# Nanobody mutants against a DUF1033 family protein

The target is a DUF1033 family protein from Bacillaceae: MILYQMKNLVQFIRRIRRCIFMASYSVIRMSGEAEPWWFFSDWEKDITEKMEFTNEKEAFEQFLALVRELSGEYKNRKQKKNTVAFWDEGEKVFCESCDDDLQIYHGLILMDGKDLKVFTNEEKQELQTVMENVVPR

The starting nanobody, numbered sequentially along its chain, is: QVQLVESGGGLVQPGGSLRLSCVDSRSDIGRYSYNWYRQAPGKERELVAALNVYFGPDYADSVKGRFTISRDNAKNTVYLQMRDLKPEDTAVYYCNLQEGLWASGNPWGQGTQVTVSS

Co-folded model of the target and the binder:
Amino acid sequence: MILYQMKNLVQFIRRIRRCIFMASYSVIRMSGEAEPWWFFSDWEKDITEKMEFTNEKEAFEQFLALVRELSGEYKNRKQKKNTVAFWDEGEKVFCESCDDDLQIYHGLILMDGKDLKVFTNEEKQELQTVMENVVPR
Amino acid sequence: QVQLVESGGGLVQPGGSLRLSCVDSRSDIGRYSYNWYRQAPGKERELVAALNVYFGPDYADSVKGRFTISRDNAKNTVYLQMRDLKPEDTAVYYCNLQEGLWASGNPWGQGTQVTVSS
């Protein structure tokens, strides 16, 4: 039961924070020169947006909404595990250290706390439907 | 300064195997993610395998089931074991240490040539 204690905001915030960290789901946006599913060292430093939820269904619905939105914005997309990558072939950046252009990817990730979210069969089917049916604008 | 040295490339027949090595001059490779890239003539450099410190190894679809990335911390060496090699695997293979999604972090190695031809 949520406490209605309004006199001690510090203790109230501390209790809420403890509950959230024990059960939070995250919908994460990131961009870089590789797909989001590689999870390179310090990958969290490349996060551009992170939305946290205590409810798994709400997190998945937000993830799908973003998959739908980005599927309309980018010509290419690919799903792997708990991630989707979006890209256009023309969006590249020169890499001086490799003397070559590298493809820019825009990533979406759904995390279960610090773990990779494993989709249920129903979630897989919903995601596949969005990935197959949304046409880039 | 980090220096990555690749070796183990060569000429091999289709269906053959090679084991690539990447030696990192630093003594503590267990803390880092290492990647193998390849670049065929006239093609873009592509990531083929990553040894992730958080979630374990991962592979590009084109090599999954045929390539295995691993490390030996005592030897400061990362390996790419390649099996069932095909002509389309012909490329220069590069080892890279990467932090985050931006490859311009650490220096690349010089690469090792793998040629698959009958």
């Amino acid at each position: 039961m949520i406490l209605y204690q309004m006199k001690n905001l510090v203790q109230f915030i501390r209790r809420i924070r403890r509950c959230i960290f024990m059960a939070s789901y995250s919908v994460i946006r990131m961009s870089g020169e590789a797909e989001p599913w590689w999870f390179f060292s310090d990958w969290e430093k490349d996060i551009t947006e992170k939305m946290e939820f205590t409810n798994e269904k709400e997190a998945f619905e937000q993830f799908l909404a973003l998959v739908r939105e980005l599927s309309g914005e980018y010509k290419n997309r690919k799903q792997k595990k708990n991630t989707v990558a979006f890209w256009d072939e023309g969006e590249k950046v020169f890499c001086e250290s490799c003397d070559d252009d590298l493809q820019i990817y825009h990533g979406l990730i759904l995390m279960d706390g610090k773990d990779l979210k494993v989709f249920t069969n129903e979630e897989k089917q919903e995601l596949q439907t969005v990935m197959e049916n949304v046409v880039p604008r | 300064q980090v220096q990555l040295v690749e070796s183990g490339g060569g000429l091999v027949q289709p269906g053959g195997s090679l084991r690539l090595s990447c030696v990192d001059s630093r003594s503590d490779i267990g803390r880092y993610s290492y990647n193998w890239y390849r670049q065929a003539p006239g093609k873009e450099r592509e990531l083929v395998a990553a040894l992730n410190v958080y979630f374990g190894p991962d592979y590009a679809d084109s090599v999954k089931g045929r390539f295995t990335i691993s490390r030996d911390n005592a030897k400061n060496t990362v390996y790419l074991q390649m099996r069932d090699l095909k002509p389309e695997d012909t490329a220069v293979y590069y080892c890279n240490l990467q932090e985050g999604l931006w490859a311009s972090g650490n220096p690349w190695g010089q690469g090792t040539q793998v040629t698959v031809s009958s």

The structures here are models, so every effect on binding is a prediction rather than a measurement.

1. Together, N52->D and L101->E are predicted to weaken binding. In the parent, N52 in CDR2 hydrogen-bonds to the backbone of target W38 and F39, while L101 in CDR3 nestles among target M30, G32, A34, F40 and D46. The mutant cannot be placed reliably. Carboxylates may suit neither backbone carbonyls nor the neighborhood of D46, but we cannot tell which change matters.

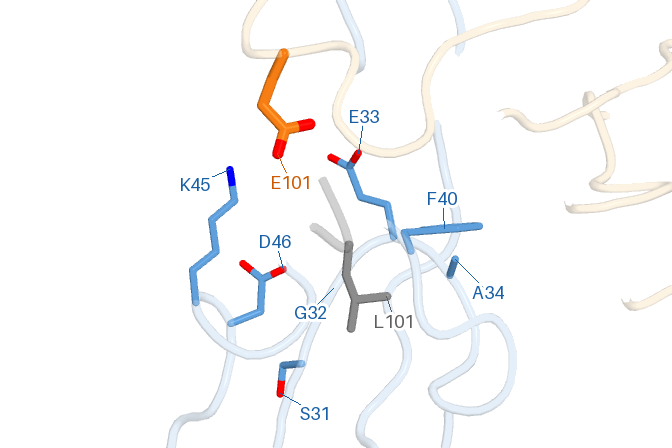
L101->E overlaid on the parent's pose near target E33, F40 and D46, with the old side chain gray, the new one orange and target residues blue. Each close-up shows one of several predicted models, with close polar atoms joined by dashes; the text counts only contacts that most of the models share.

2. In the computational screen, Y54->Q is predicted to strengthen binding. The CDR2 tyrosine lies against target S41 and W43 and hydrogen-bonds to the backbone of D42, whereas glutamine only grazes W43 and K114. These thinner contacts do not explain the gain, though they suggest the ring is dispensable. This mutant becomes the parent.

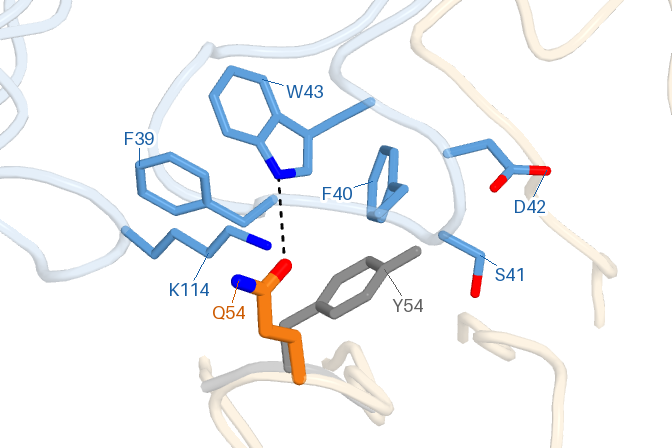
Y54->Q with target S41, D42, W43 and K114.

3. With N35->D, predicted binding drops sharply. N35 in CDR1 rests against target F40, and the mutant has no dependable placement. The shape hardly changes, so the likely cost is burying a charge against an aromatic ring.

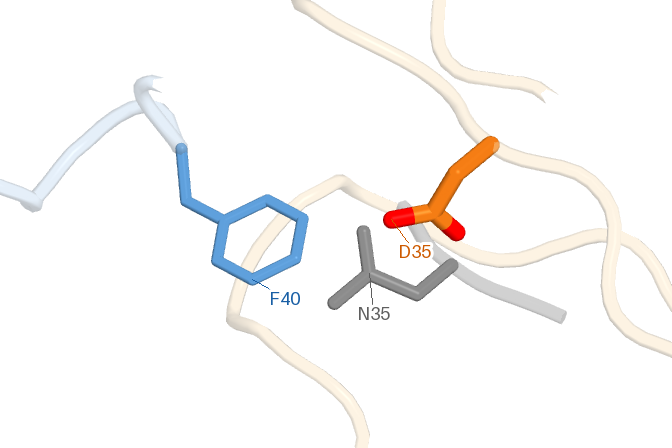
N35->D beside target F40.

4. Modelled with the target, L101->N appears to be a stronger binder. Asparagine keeps leucine's contacts with target M30, G32 and D46, along with the main-chain hydrogen bonds to E33 and D46, and adds a bond to the backbone of A34. Binder W102 now leans on D46, while framework R45 and W108 lose hydrogen bonds to target C98 and S97. A small neutral amide probably suits the exposed backbone here better than leucine does. We carry it forward.

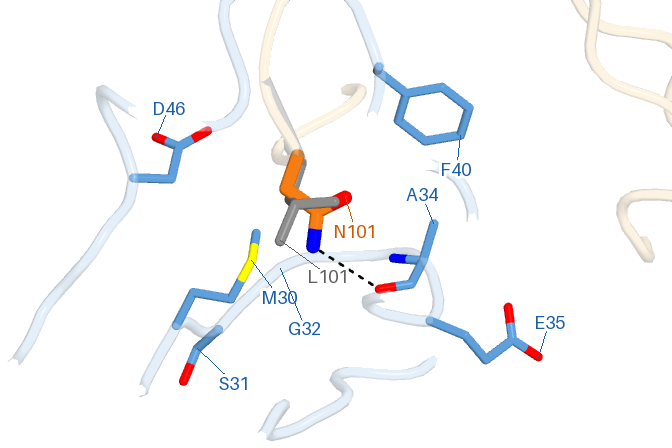
L101->N among target M30, G32, A34, F40 and D46.

5. Compared with the parent, F55->Y is predicted to bind about equally well. Either ring at this CDR2 position sits against target F39 and L116. The hydroxyl adds a hydrogen bond to the backbone of target K114, which perhaps only repays the cost of shedding water. F55 stays.

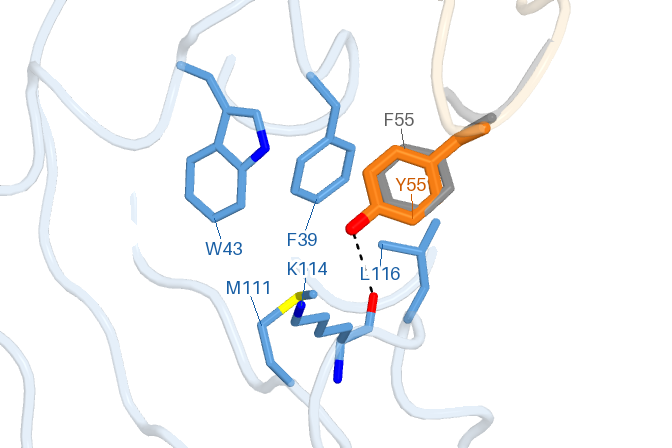
F55->Y with target F39, K114 and L116.

6. For N52->E with G100->A, the computed effect on binding is strongly unfavorable. The parent uses N52 to bond to the backbone of target W38 and F39, and G100 in CDR3 to pair main chain to main chain with target S41. The mutant yields no trustworthy arrangement. A longer, charged residue at 52 or an added methyl at 100 could each disturb these close approaches, and this pair does not separate them.

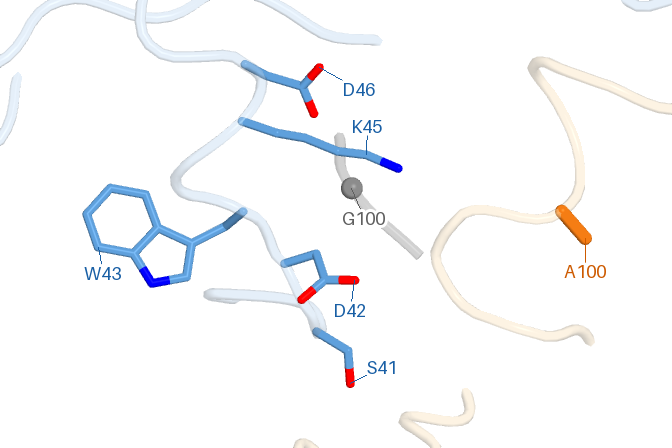
G100->A overlaid on the parent's pose near target S41, D42, K45 and D46.

7. What E99->L does to predicted binding is weaken it greatly. E99 in CDR3 sits close to the like-charged target D42, so removing its charge might seem helpful, yet the mutant has no well-defined position on the target. The contacts do not explain this. The glutamate may support the loop's shape or benefit from nearby target K45.

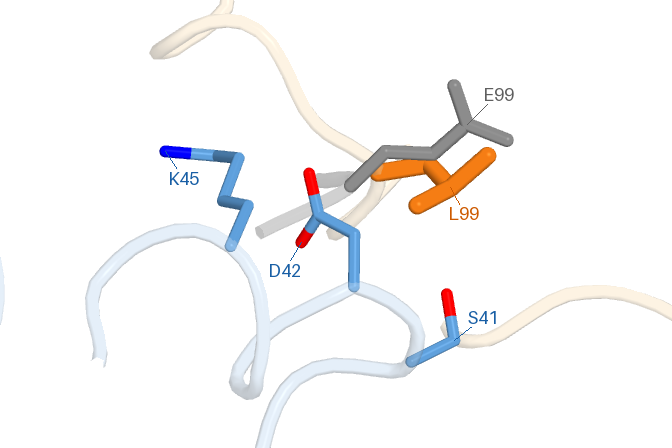
E99->L with target S41, D42 and K45.

8. The calculation predicts much weaker binding for N52->F. Phenylalanine cannot replace the amide's hydrogen bonds to the backbone of target W38 and F39, and no convincing complex emerges. This time position 52 changes alone. Along with the earlier paired acidic changes, the result suggests a need for a compact, neutral hydrogen-bond donor.

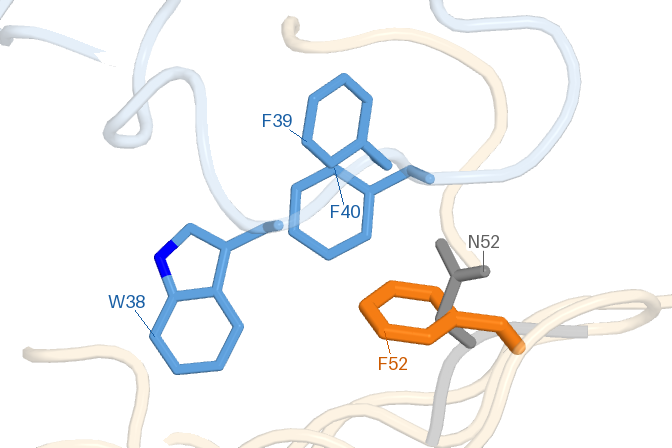
N52->F with target W38, F39 and F40.

9. Given A50->V, predicted binding stays about level. Alanine at this CDR2 position touches target W38, and valine reaches F40 as well. There seems to be room for a slightly larger nonpolar group but little reward for it, so the parent keeps A50.

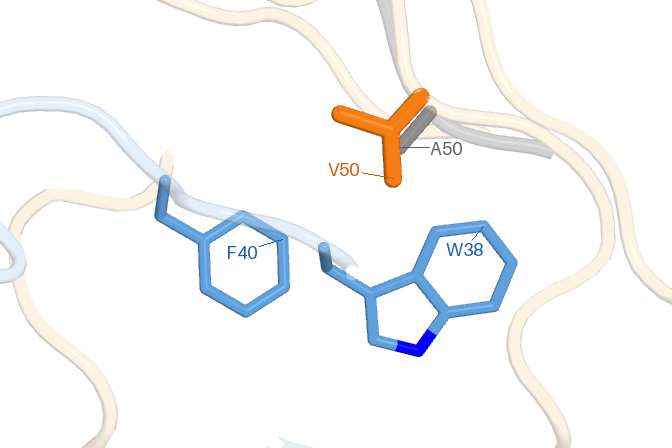
A50->V with target W38 and F40.

10. The R31->G mutant looks like a far weaker binder in the model. R31 in CDR1 only brushes target S41, yet the glycine version cannot be positioned with any certainty. So slight a contact does not account for the loss. Glycine may loosen the loop that presents binder S33, which makes several hydrogen bonds with S41.

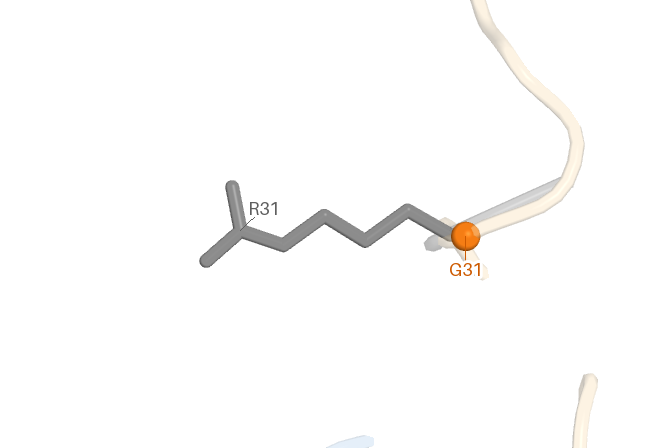
R31->G overlaid on the parent's pose, with no target residue near enough to draw.

11. As a variant of the parent, D58->F is predicted to bind far more weakly. D58 in CDR2 lies against target W38 and forms salt bridges with K80 and K81. A phenyl ring might suit the tryptophan but cannot pair with the lysines, and the mutant finds no reliable seat. Charge pairing is probably what this position supplies.

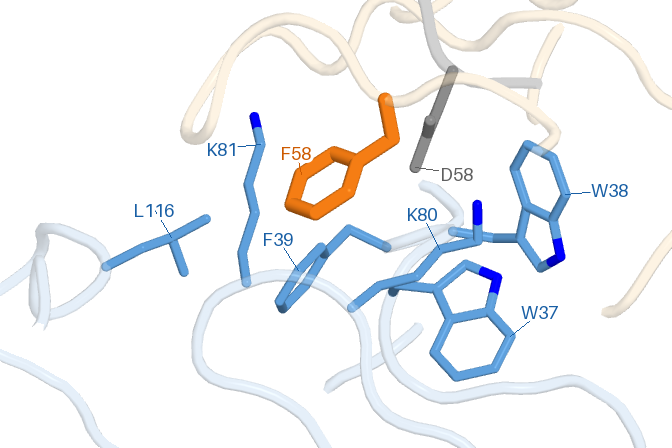
D58->F with target W38, K80 and K81.

12. The predicted effect of G100->Y is strongly unfavorable. Glycine's main-chain bond to target S41 disappears, tyrosine makes no consistent contact, and the nanobody shifts. Binder Q98 picks up a bond to the backbone of S41, but S33 loses two of its bonds to that residue, and framework Q39 lets go of target D100. The ring probably has no room in the original arrangement.

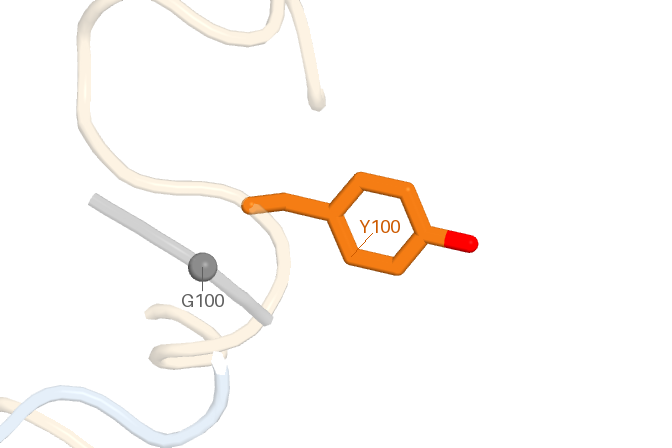
G100->Y, with the parent overlaid on the mutant's pose and no target residue near enough to draw.

13. Combined, Y32->P and W102->N are predicted to strengthen binding. Position 32 in CDR1 only skims target S41 with either residue. W102 in CDR3 covers target S31, G32, E33, D46 and I104 and bonds to the backbone of S31, whereas asparagine just reaches E33. Binder N101 gains a bond to the backbone of E33 and contact with A34, and R45 settles against target C98. Binder N52, however, loses its bond to W38 and its packing against F39. Proline may stiffen CDR1, or the smaller residue may let CDR3 seat better, but neither can be credited alone. Both changes enter the parent.

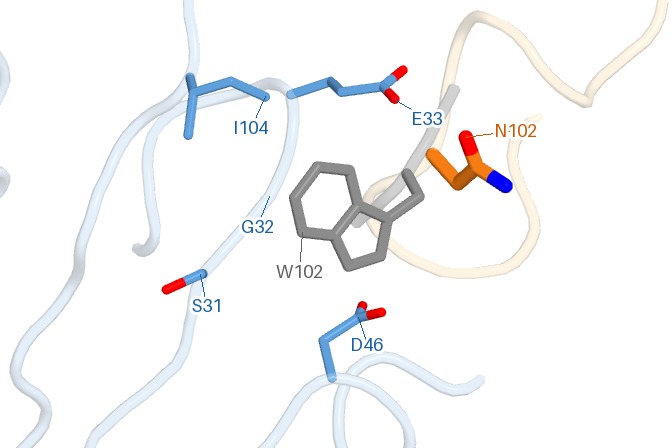
W102->N with target S31, G32, E33, D46 and I104.

14. In the screen, G100->Q is predicted to weaken binding severely. Glutamine gives up the main-chain bond to target S41 for glancing contacts with D42 and K45. Binder Q98 again bonds to S41, while S33 loses a bond to it, Q39 releases target D100, and R45 leaves target C98. Considering alanine (in a pair), tyrosine and glutamine together, the simplest inference is that this tight approach needs glycine.

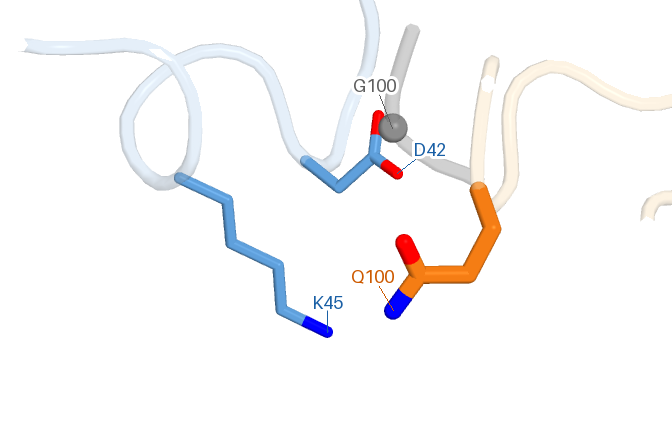
G100->Q near target D42 and K45, with the parent overlaid on the mutant's pose.

15. With N35->V, predicted binding rises. Valine rests against target F40 just as asparagine does, so the gain probably comes from a better chemical match. At this position the predictions prefer a nonpolar side chain to an amide, and an amide to a charge, as expected against a phenyl ring. The change is kept.

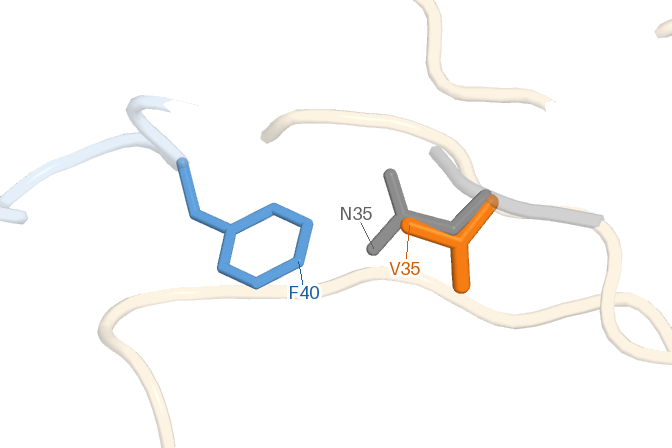
N35->V beside target F40.

The best design carries Y32->P, N35->V, Y54->Q, L101->N and W102->N, and is predicted to bind far better than the starting nanobody, with a confidently modelled interface.

Its sequence is: QVQLVESGGGLVQPGGSLRLSCVDSRSDIGRPSYVWYRQAPGKERELVAALNVQFGPDYADSVKGRFTISRDNAKNTVYLQMRDLKPEDTAVYYCNLQEGNNASGNPWGQGTQVTVSS

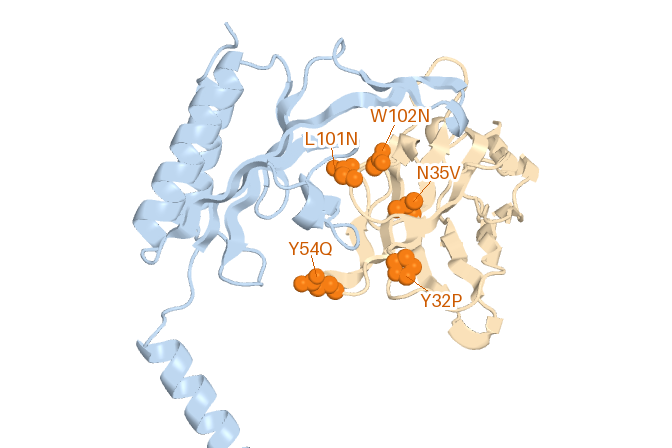
The final complex, with the target pale blue, the binder pale orange and side chains that differ from the start as orange spheres.

The predictions favor a binder that covers target W38, F39 and F40 with nonpolar groups: V35, L47, alanine or valine at 50, and phenylalanine or tyrosine at 55. Around that patch they favor close hydrogen bonding, with binder S33 and G100 meeting target S41, N52 meeting the backbone of F39, and N101 that of E33 and A34. Binder D58 should stay acidic for target K80 and K81. Framework E44 and D61 also pair with target K92 and K78, though neither is varied here.

Large aromatics appear unnecessary at binder 54 and, with P32 present, at 102, where neutral amides serve. The models argue against an acid at 35, bulk or possibly charge at 52, and a side chain at 100. They also favor keeping R31 and E99, whose contacts understate the predicted cost of replacing them.